# Substitutions in a minibinder against a bacterial DUF4145 protein

A lysine in a loop, just past the end of a β-strand, is the most distinctive residue of this site on a bacterial DUF4145 domain-containing protein. The starting 78-residue minibinder meets it with a salt bridge and hydrogen bonds. All structures and changes in binding described here are computed, not measured.

Target sequence: MSDESLPGAVFLDLLPNQPKNDETRKAFQAILRHRFEAQIVQSAERVWDLPPIILQKPQNEYLQLLLEARELCLDGYFYSCVAMCGIIGERIVKDAFRAILLIRNGGIAKPPPDLALDQLEHVEVGGIVHFLREAAVLCVEAAKAADSLGKLRNRYAHARGKKPKKDALDAIKHLHTIVSDTVSVFRDFEIKSGVLVRKPTSPRMPDDA

Starting binder: DYSERLLKRLKEIAKKFDLEFFVNDDDSIELIFNGNTYIFYFDRGLIILDADDFIIVVEPHKMELMLDFFEFVLKERR

This is the structural model for those sequences.
Amino acid sequence: MSDESLPGAVFLDLLPNQPKNDETRKAFQAILRHRFEAQIVQSAERVWDLPPIILQKPQNEYLQLLLEARELCLDGYFYSCVAMCGIIGERIVKDAFRAILLIRNGGIAKPPPDLALDQLEHVEVGGIVHFLREAAVLCVEAAKAADSLGKLRNRYAHARGKKPKKDALDAIKHLHTIVSDTVSVFRDFEIKSGVLVRKPTSPRMPDDA
Amino acid sequence: DYSERLLKRLKEIAKKFDLEFFVNDDDSIELIFNGNTYIFYFDRGLIILDADDFIIVVEPHKMELMLDFFEFVLKERR
């Protein structure tokens, strides 16, 4: 009968602290190099699943956030990737809502003051998504993507992720759909059989205001 | 490698559409067509098309998708 460790034991780092010198520095560098090499194969395989980033200016302010979400997925930080995608998606949706708001004072339609717009940070994003869908600002596909991304974000924000790798790829796909319908120059175009073509008329009605 | 492919492809496109073509000191490639400026460069292994009114970022293996979109834009602005 073999002795065995207690199940659920807390693992303590009992290794002595190695001195910082050229030999130990080189040894640790070799460990890191090997770890990065092992990661390169997996990261390279995931890159084929990542959509391009295509932004209209001045809405290119999302570029650094989108690049960060991409890096999190490539590097295998899937919980953080889902959370970051959720944050970006909510920001884009709320910014799209801000962009269409006008108030009329004395016959002149103006955007609300910044302090009034800041109150939108307290509004549930799901209601904004549904409003934008009904107002034909978001197409049905983008609204569904935003709803799905919100559900993933909420689950991952509470550390209740189930399939982190798959969920991260799904989150990036949802985010790409949102971006494509809001801040991308591909809004009116798709690729068919390797050729860029104009999309058929969307069920969304453009805002003429 | 991808840098050489991009340079070659952009020279072909510049000839096809009669664009002004420059290689800048930082190795970015600048094309000018009908008053619009299009700058191509690499950043952290990604190919960037930085235009006056849009930006496109692709992994190098999707270079041709970016270039197809670029040619579409040039045709629309011709």

That lysine is target K57, held by binder D50, A51 and D53. Beside it, the binder's fifth strand pairs with the target strand, with backbone hydrogen bonds from binder I55 to target L55 and from binder V57 to target I53. Binder E59 forms a salt bridge with target R70, and the binder's second helix lies against a hydrophobic patch that includes target V185, F186 and L196. Below, residues belong to the binder unless marked as the target's.

## Trial 1: I55→M and F72→Y

Predicted affinity is lower than for the starting design. Originally, I55 rests against target L63, and F72 against target F189 and L196. The variant cannot be placed reliably on the target, so its contacts are unknown. Either the loss of a strand-favoring β-branched residue or a new hydroxyl in a greasy patch could be responsible.

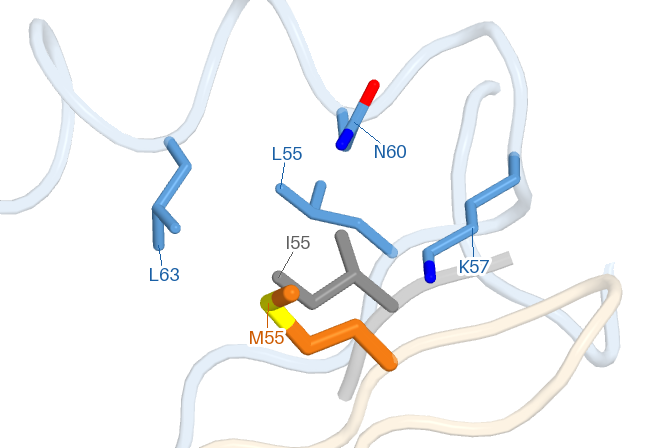
I55→M near target L55, K57 and L63, with the old side chain gray, the new one orange and target residues blue. In every panel, a dashed line is a polar contact in that particular model; the discussion ignores those that don't recur across predictions.

## Trial 2: K62→W

This substitution is predicted to be helpful and is carried forward. Like the lysine, the tryptophan in this loop hydrogen-bonds to the backbone of target L50, but it also leans on target P52. Aromatic rings pack well against proline, which plausibly explains the gain.

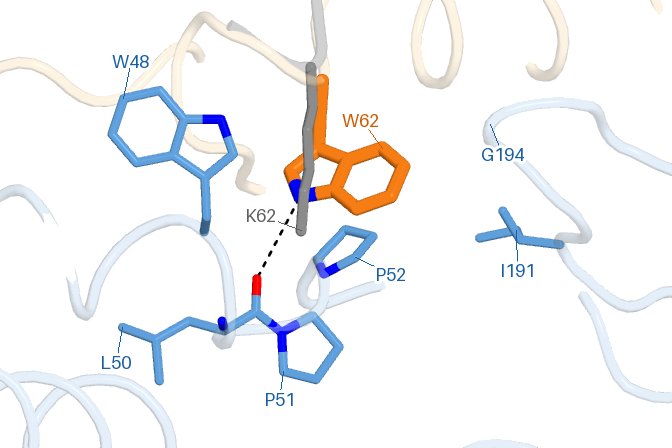
K62→W with target W48, L50, P51 and P52.

## Trial 3: F54→W and V57→A

The pair ranks far worse than the best design so far. Both positions lie in the pairing strand, where F54 contacts target V185 and V57 bonds to target I53. No trustworthy complex emerges for the variant. The indole may be too bulky, or alanine may destabilize the strand.

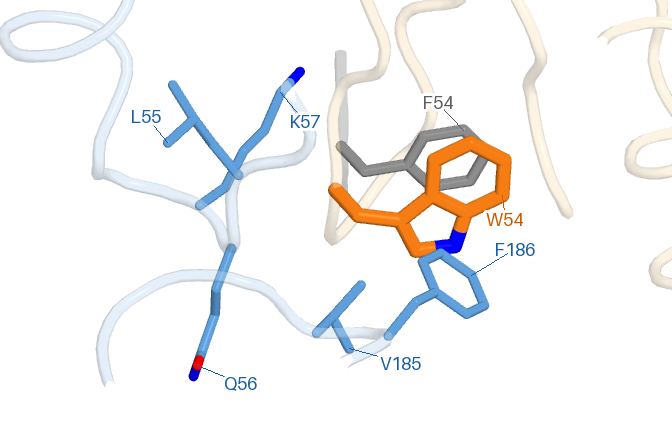
F54→W among target L55, Q56, K57, V185 and F186.

## Trial 4: D52→N and I56→L

Predicted affinity decreases. Loop position 52 only grazes target K57 before and after, and leucine keeps the contact that I56 makes with target I54. Elsewhere, W62 gains target I191 and G194, and L65 gains target L196 while F72 loses it. These contacts offer no clear explanation, though the lost charge or leucine's weaker strand preference might matter.

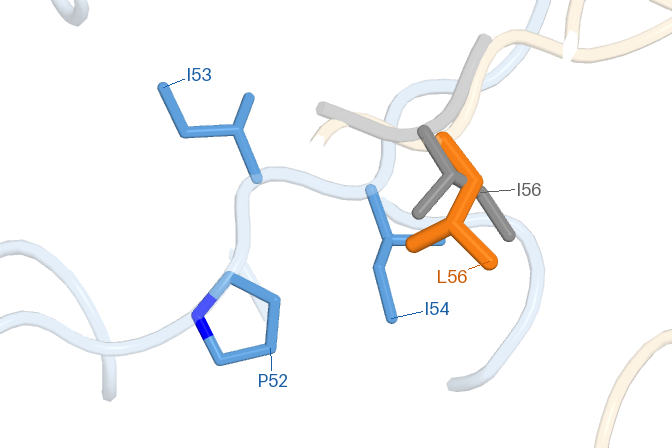
I56→L beside target P52, I53 and I54.

## Trial 5: V58→I and D68→T

This variant is inferior by the score. Strand position 58 touches target P52 with either side chain. In the helix, threonine gives up the marginal contact of D68 with target G194, and L65 loses target I191. The helix may sit less snugly, but neither substitution can be singled out.

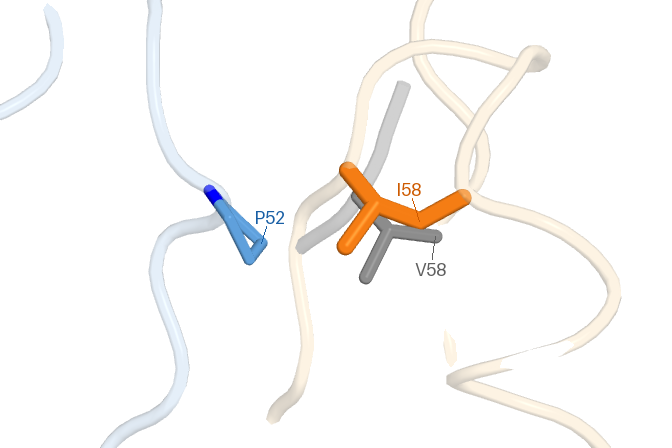
V58→I next to target P52.

## Trial 6: I48→V and F72→A

Predicted affinity increases, and both substitutions are kept. Position 48, in the fourth strand, has no lasting contact with the target either way. Where F72 lies against target F189 and L196, A72 nestles among target I191, V195 and L196 and forms a backbone-to-backbone hydrogen bond with the last. K75 now reaches target V195 and E76 reaches target L196, although L65 loses target I191.

Removing the ring probably lets the helix approach closely enough for the backbones to meet. A contribution from V48 within the binder's fold cannot be excluded.

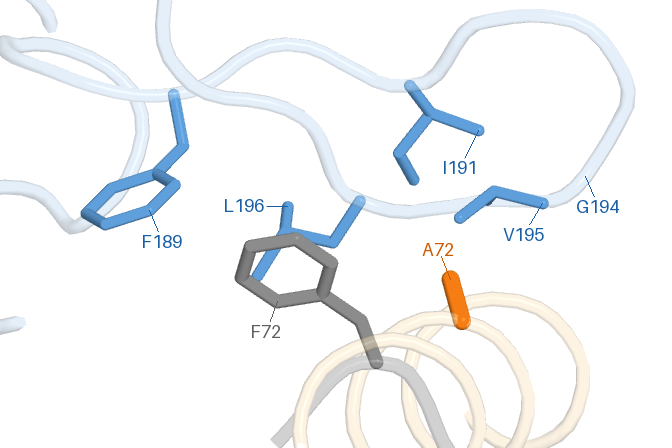
F72→A with target F189, I191, V195 and L196.

## Trial 7: E76→F

The substitution is predicted to be harmless, but brings no clear gain and is not kept. Phenylalanine retains this helix position's contact with target L196 and adds target F189. Extra hydrophobic contact here seems to count for little.

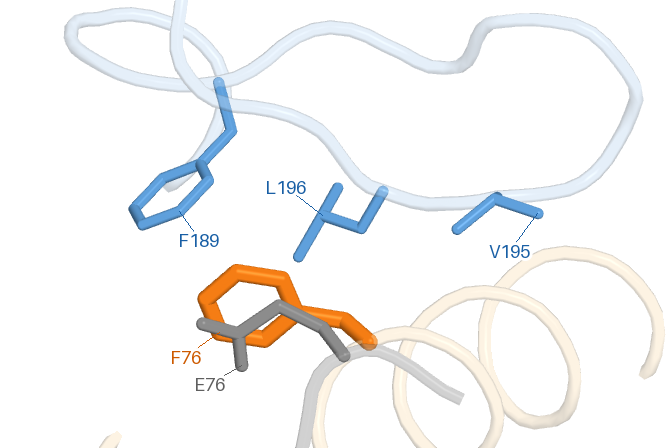
E76→F near target F189, V195 and L196.

## Trial 8: V57→I and A72→G

Predicted affinity is much lower. I57 preserves valine's bond to target I53 and its contact with target L63, and also reaches target L67. G72, however, only brushes target L196, losing alanine's packing and hydrogen bond, while K75 and E76 lose their partners. That points to glycine, which lacks a methyl group and tends to loosen helices, without clearing I57.

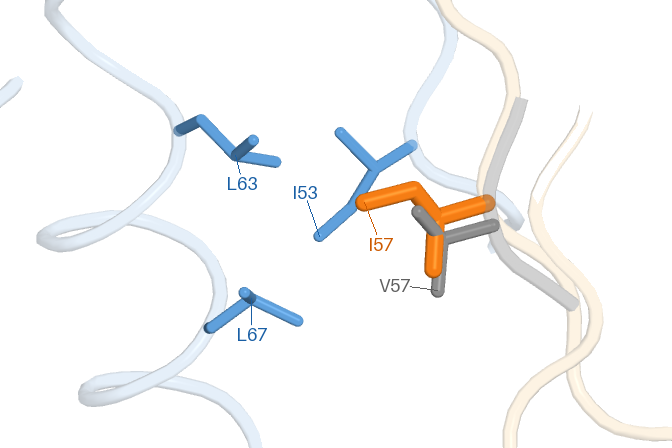
V57→I with target I53, L63 and L67.

## Trial 9: I56→F and V73→I

The design ranks about the same, so neither substitution is adopted. F56 adds target P52 to the existing contact with target I54, and I73 settles against target L196, which valine hardly reaches. Both the strand and the helix appear to have room for these larger side chains without needing them.

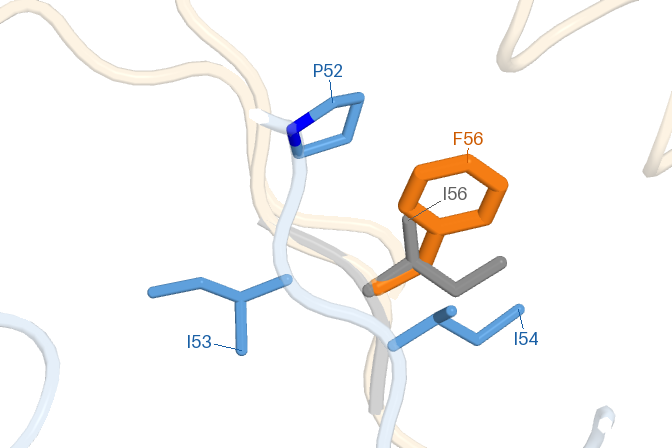
I56→F beside target P52, I53 and I54.

## Trial 10: I55→T and E76→I

Together these are predicted to be very harmful. T55 keeps the backbone bond to target L55, and I76 still touches target L196. The losses appear nearby: A72 no longer hydrogen-bonds to target L196, and K75 leaves target V195. A more polar strand or a β-branched residue in the helix could each disturb the fit.

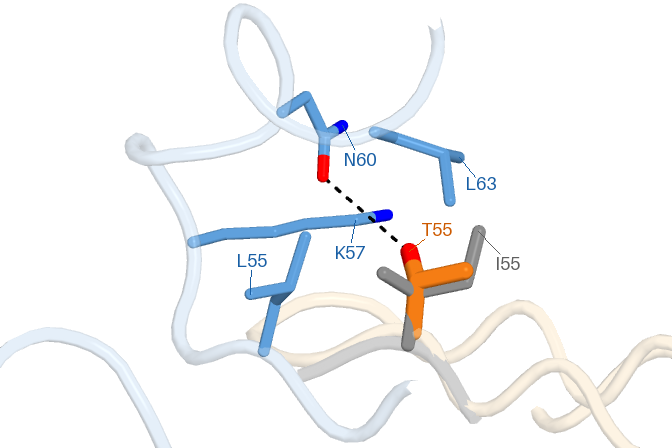
I55→T near target L55, K57, N60 and L63.

## Trial 11: V57→A and E59→N

Predicted affinity decreases sharply. A57 still pairs with target I53 but no longer reaches target L63. In the loop, N59 stays against target V47 and bonds to the backbone of target V47 and L50, but the salt bridge to target R70 becomes a hydrogen bond.

R44 picks up target Q64, L67 and R70, while F69 loses target V185, and A72 loses target V195 and its bond to target L196. The binder seems to shift, with the new contacts failing to repay the lost charge pairing and packing.

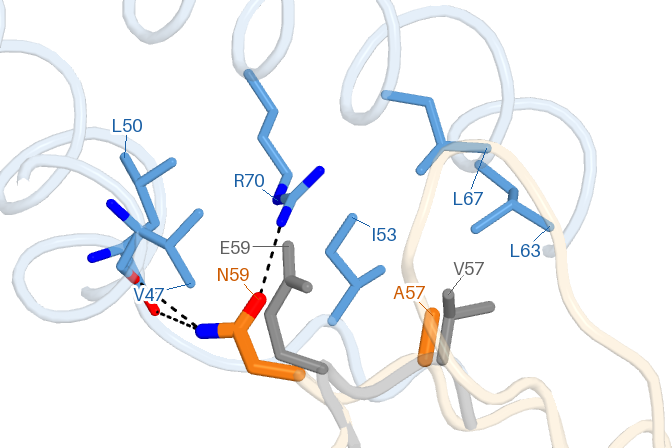
V57→A and E59→N with target V47, L50, I53, L63 and R70.

## Trial 12: K75→R

Predicted affinity is essentially unchanged, and lysine stays. Arginine lies along target V195 as lysine does and adds a hydrogen bond to the backbone of target G194. That bond may be worth little more than the bonds to water it replaces.

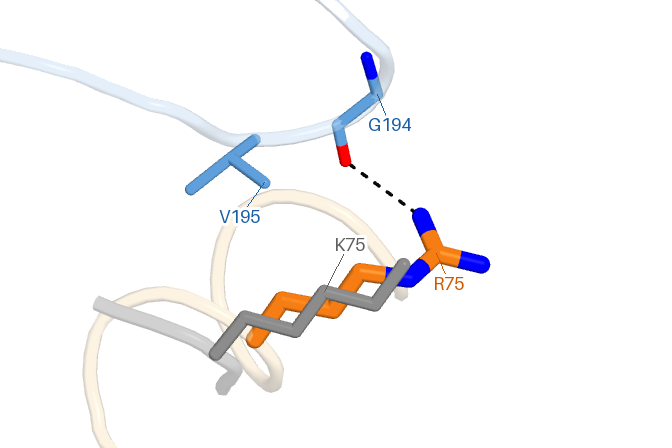
K75→R beside target G194 and V195.

## Trial 13: F54→A and E59→Q

By the score, this variant is far inferior. A54 loses the ring's contact with target V185 and only skims target L55 and K57. Q59 trades packing against target V47 and the salt bridge with target R70 for bonds to the backbone of target V47 and L50, and R44 gains a bond to target Q64. As in trial 11, a neutral amide at 59 accompanies a large drop, but again a hydrophobic side chain shrinks at the same time.

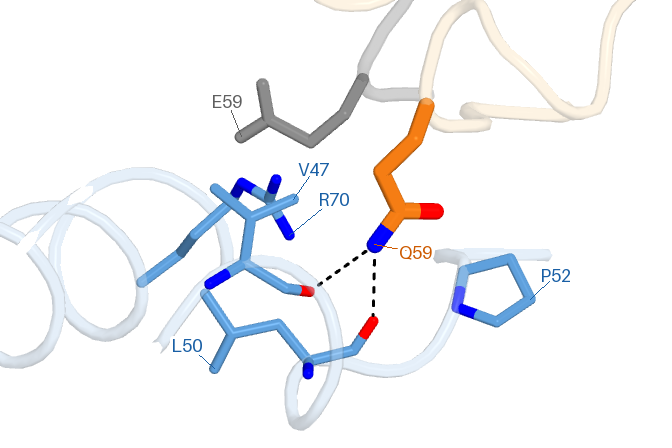
E59→Q with target V47, L50, P52 and R70.

## Trial 14: W62→Q and M66→S

This pair ranks better and is carried forward. In the design it replaces, W62 has only a glancing contact with target L50, whereas glutamine restores the hydrogen bond to that backbone. Helix position 66 makes no persistent target contact as either residue, yet L65 gains target P52 and F69 gains target I54. Less bulk may let the helix settle against the target strand, though the two substitutions cannot be credited separately.

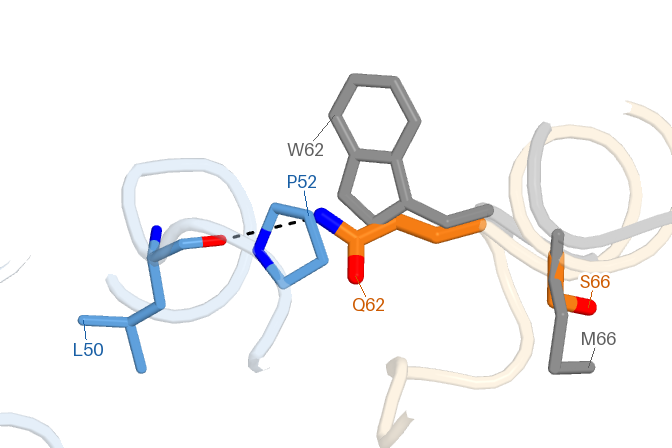
W62→Q and M66→S with target L50 and P52.

## Trial 15: V58→Y and K75→R

Predicted affinity is far lower than for the best design so far. V58 lightly touches target P52, while Y58 instead grazes target L196, and position 75 loses target V195. F54 comes off target V185, and the new contacts of L65 and F69 vanish, although R44 bonds to target Q64. Since K75→R alone is neutral in an earlier background, crowding by tyrosine is the likelier cause.

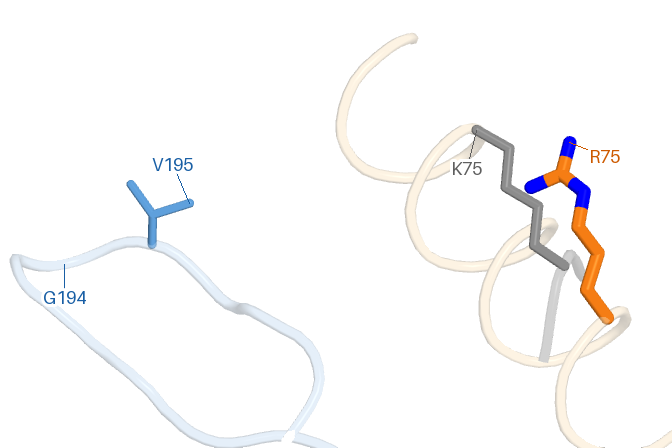
K75→R shown with target G194 and V195.

## The resulting design

The best design overall comes from trial 14. It carries I48→V, K62→Q, M66→S and F72→A, ranks far better than the start, and has a confidently predicted interface.

Final binder: DYSERLLKRLKEIAKKFDLEFFVNDDDSIELIFNGNTYIFYFDRGLIVLDADDFIIVVEPHQMELSLDFFEAVLKERR

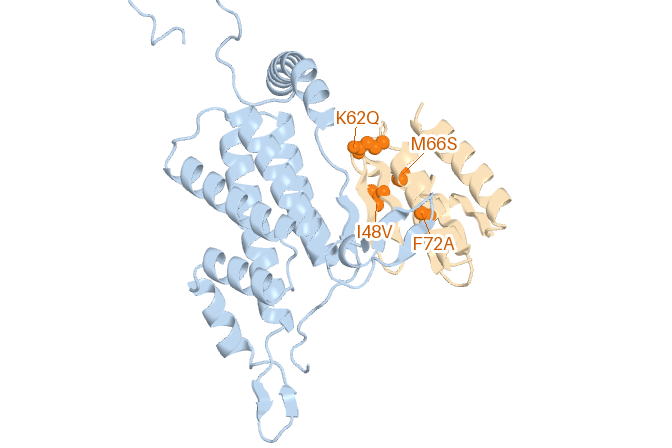
The final complex, with the target pale blue, the binder pale orange and side chains that differ from the start as orange spheres.

## What this target wants from a binder

The predictions favor a binder strand paired with target I53 and L55 and anchored by charge at both ends: D50 against target K57, and E59 against target R70. Between them, they favor hydrophobic, strand-forming side chains, with phenylalanine at 54, isoleucine at 55 and valine at 57 and 58. Position 56 accepts isoleucine or phenylalanine.

On the helix, a close fit appears to matter more than bulk. The preferred combination has alanine at 72 against target I191, V195 and L196, large hydrophobic residues at 65 and 69, serine at 66, and glutamine at 62 in the preceding loop, bonding to target L50. Extra contacts from 73, 75 or 76 bring no clear predicted gain.

The predictions argue against glycine at 72, a neutral amide at 59, tyrosine at 58, threonine at 55, and alanine at 54 or 57. Each appears only alongside a second substitution, so these are cautions rather than isolated effects.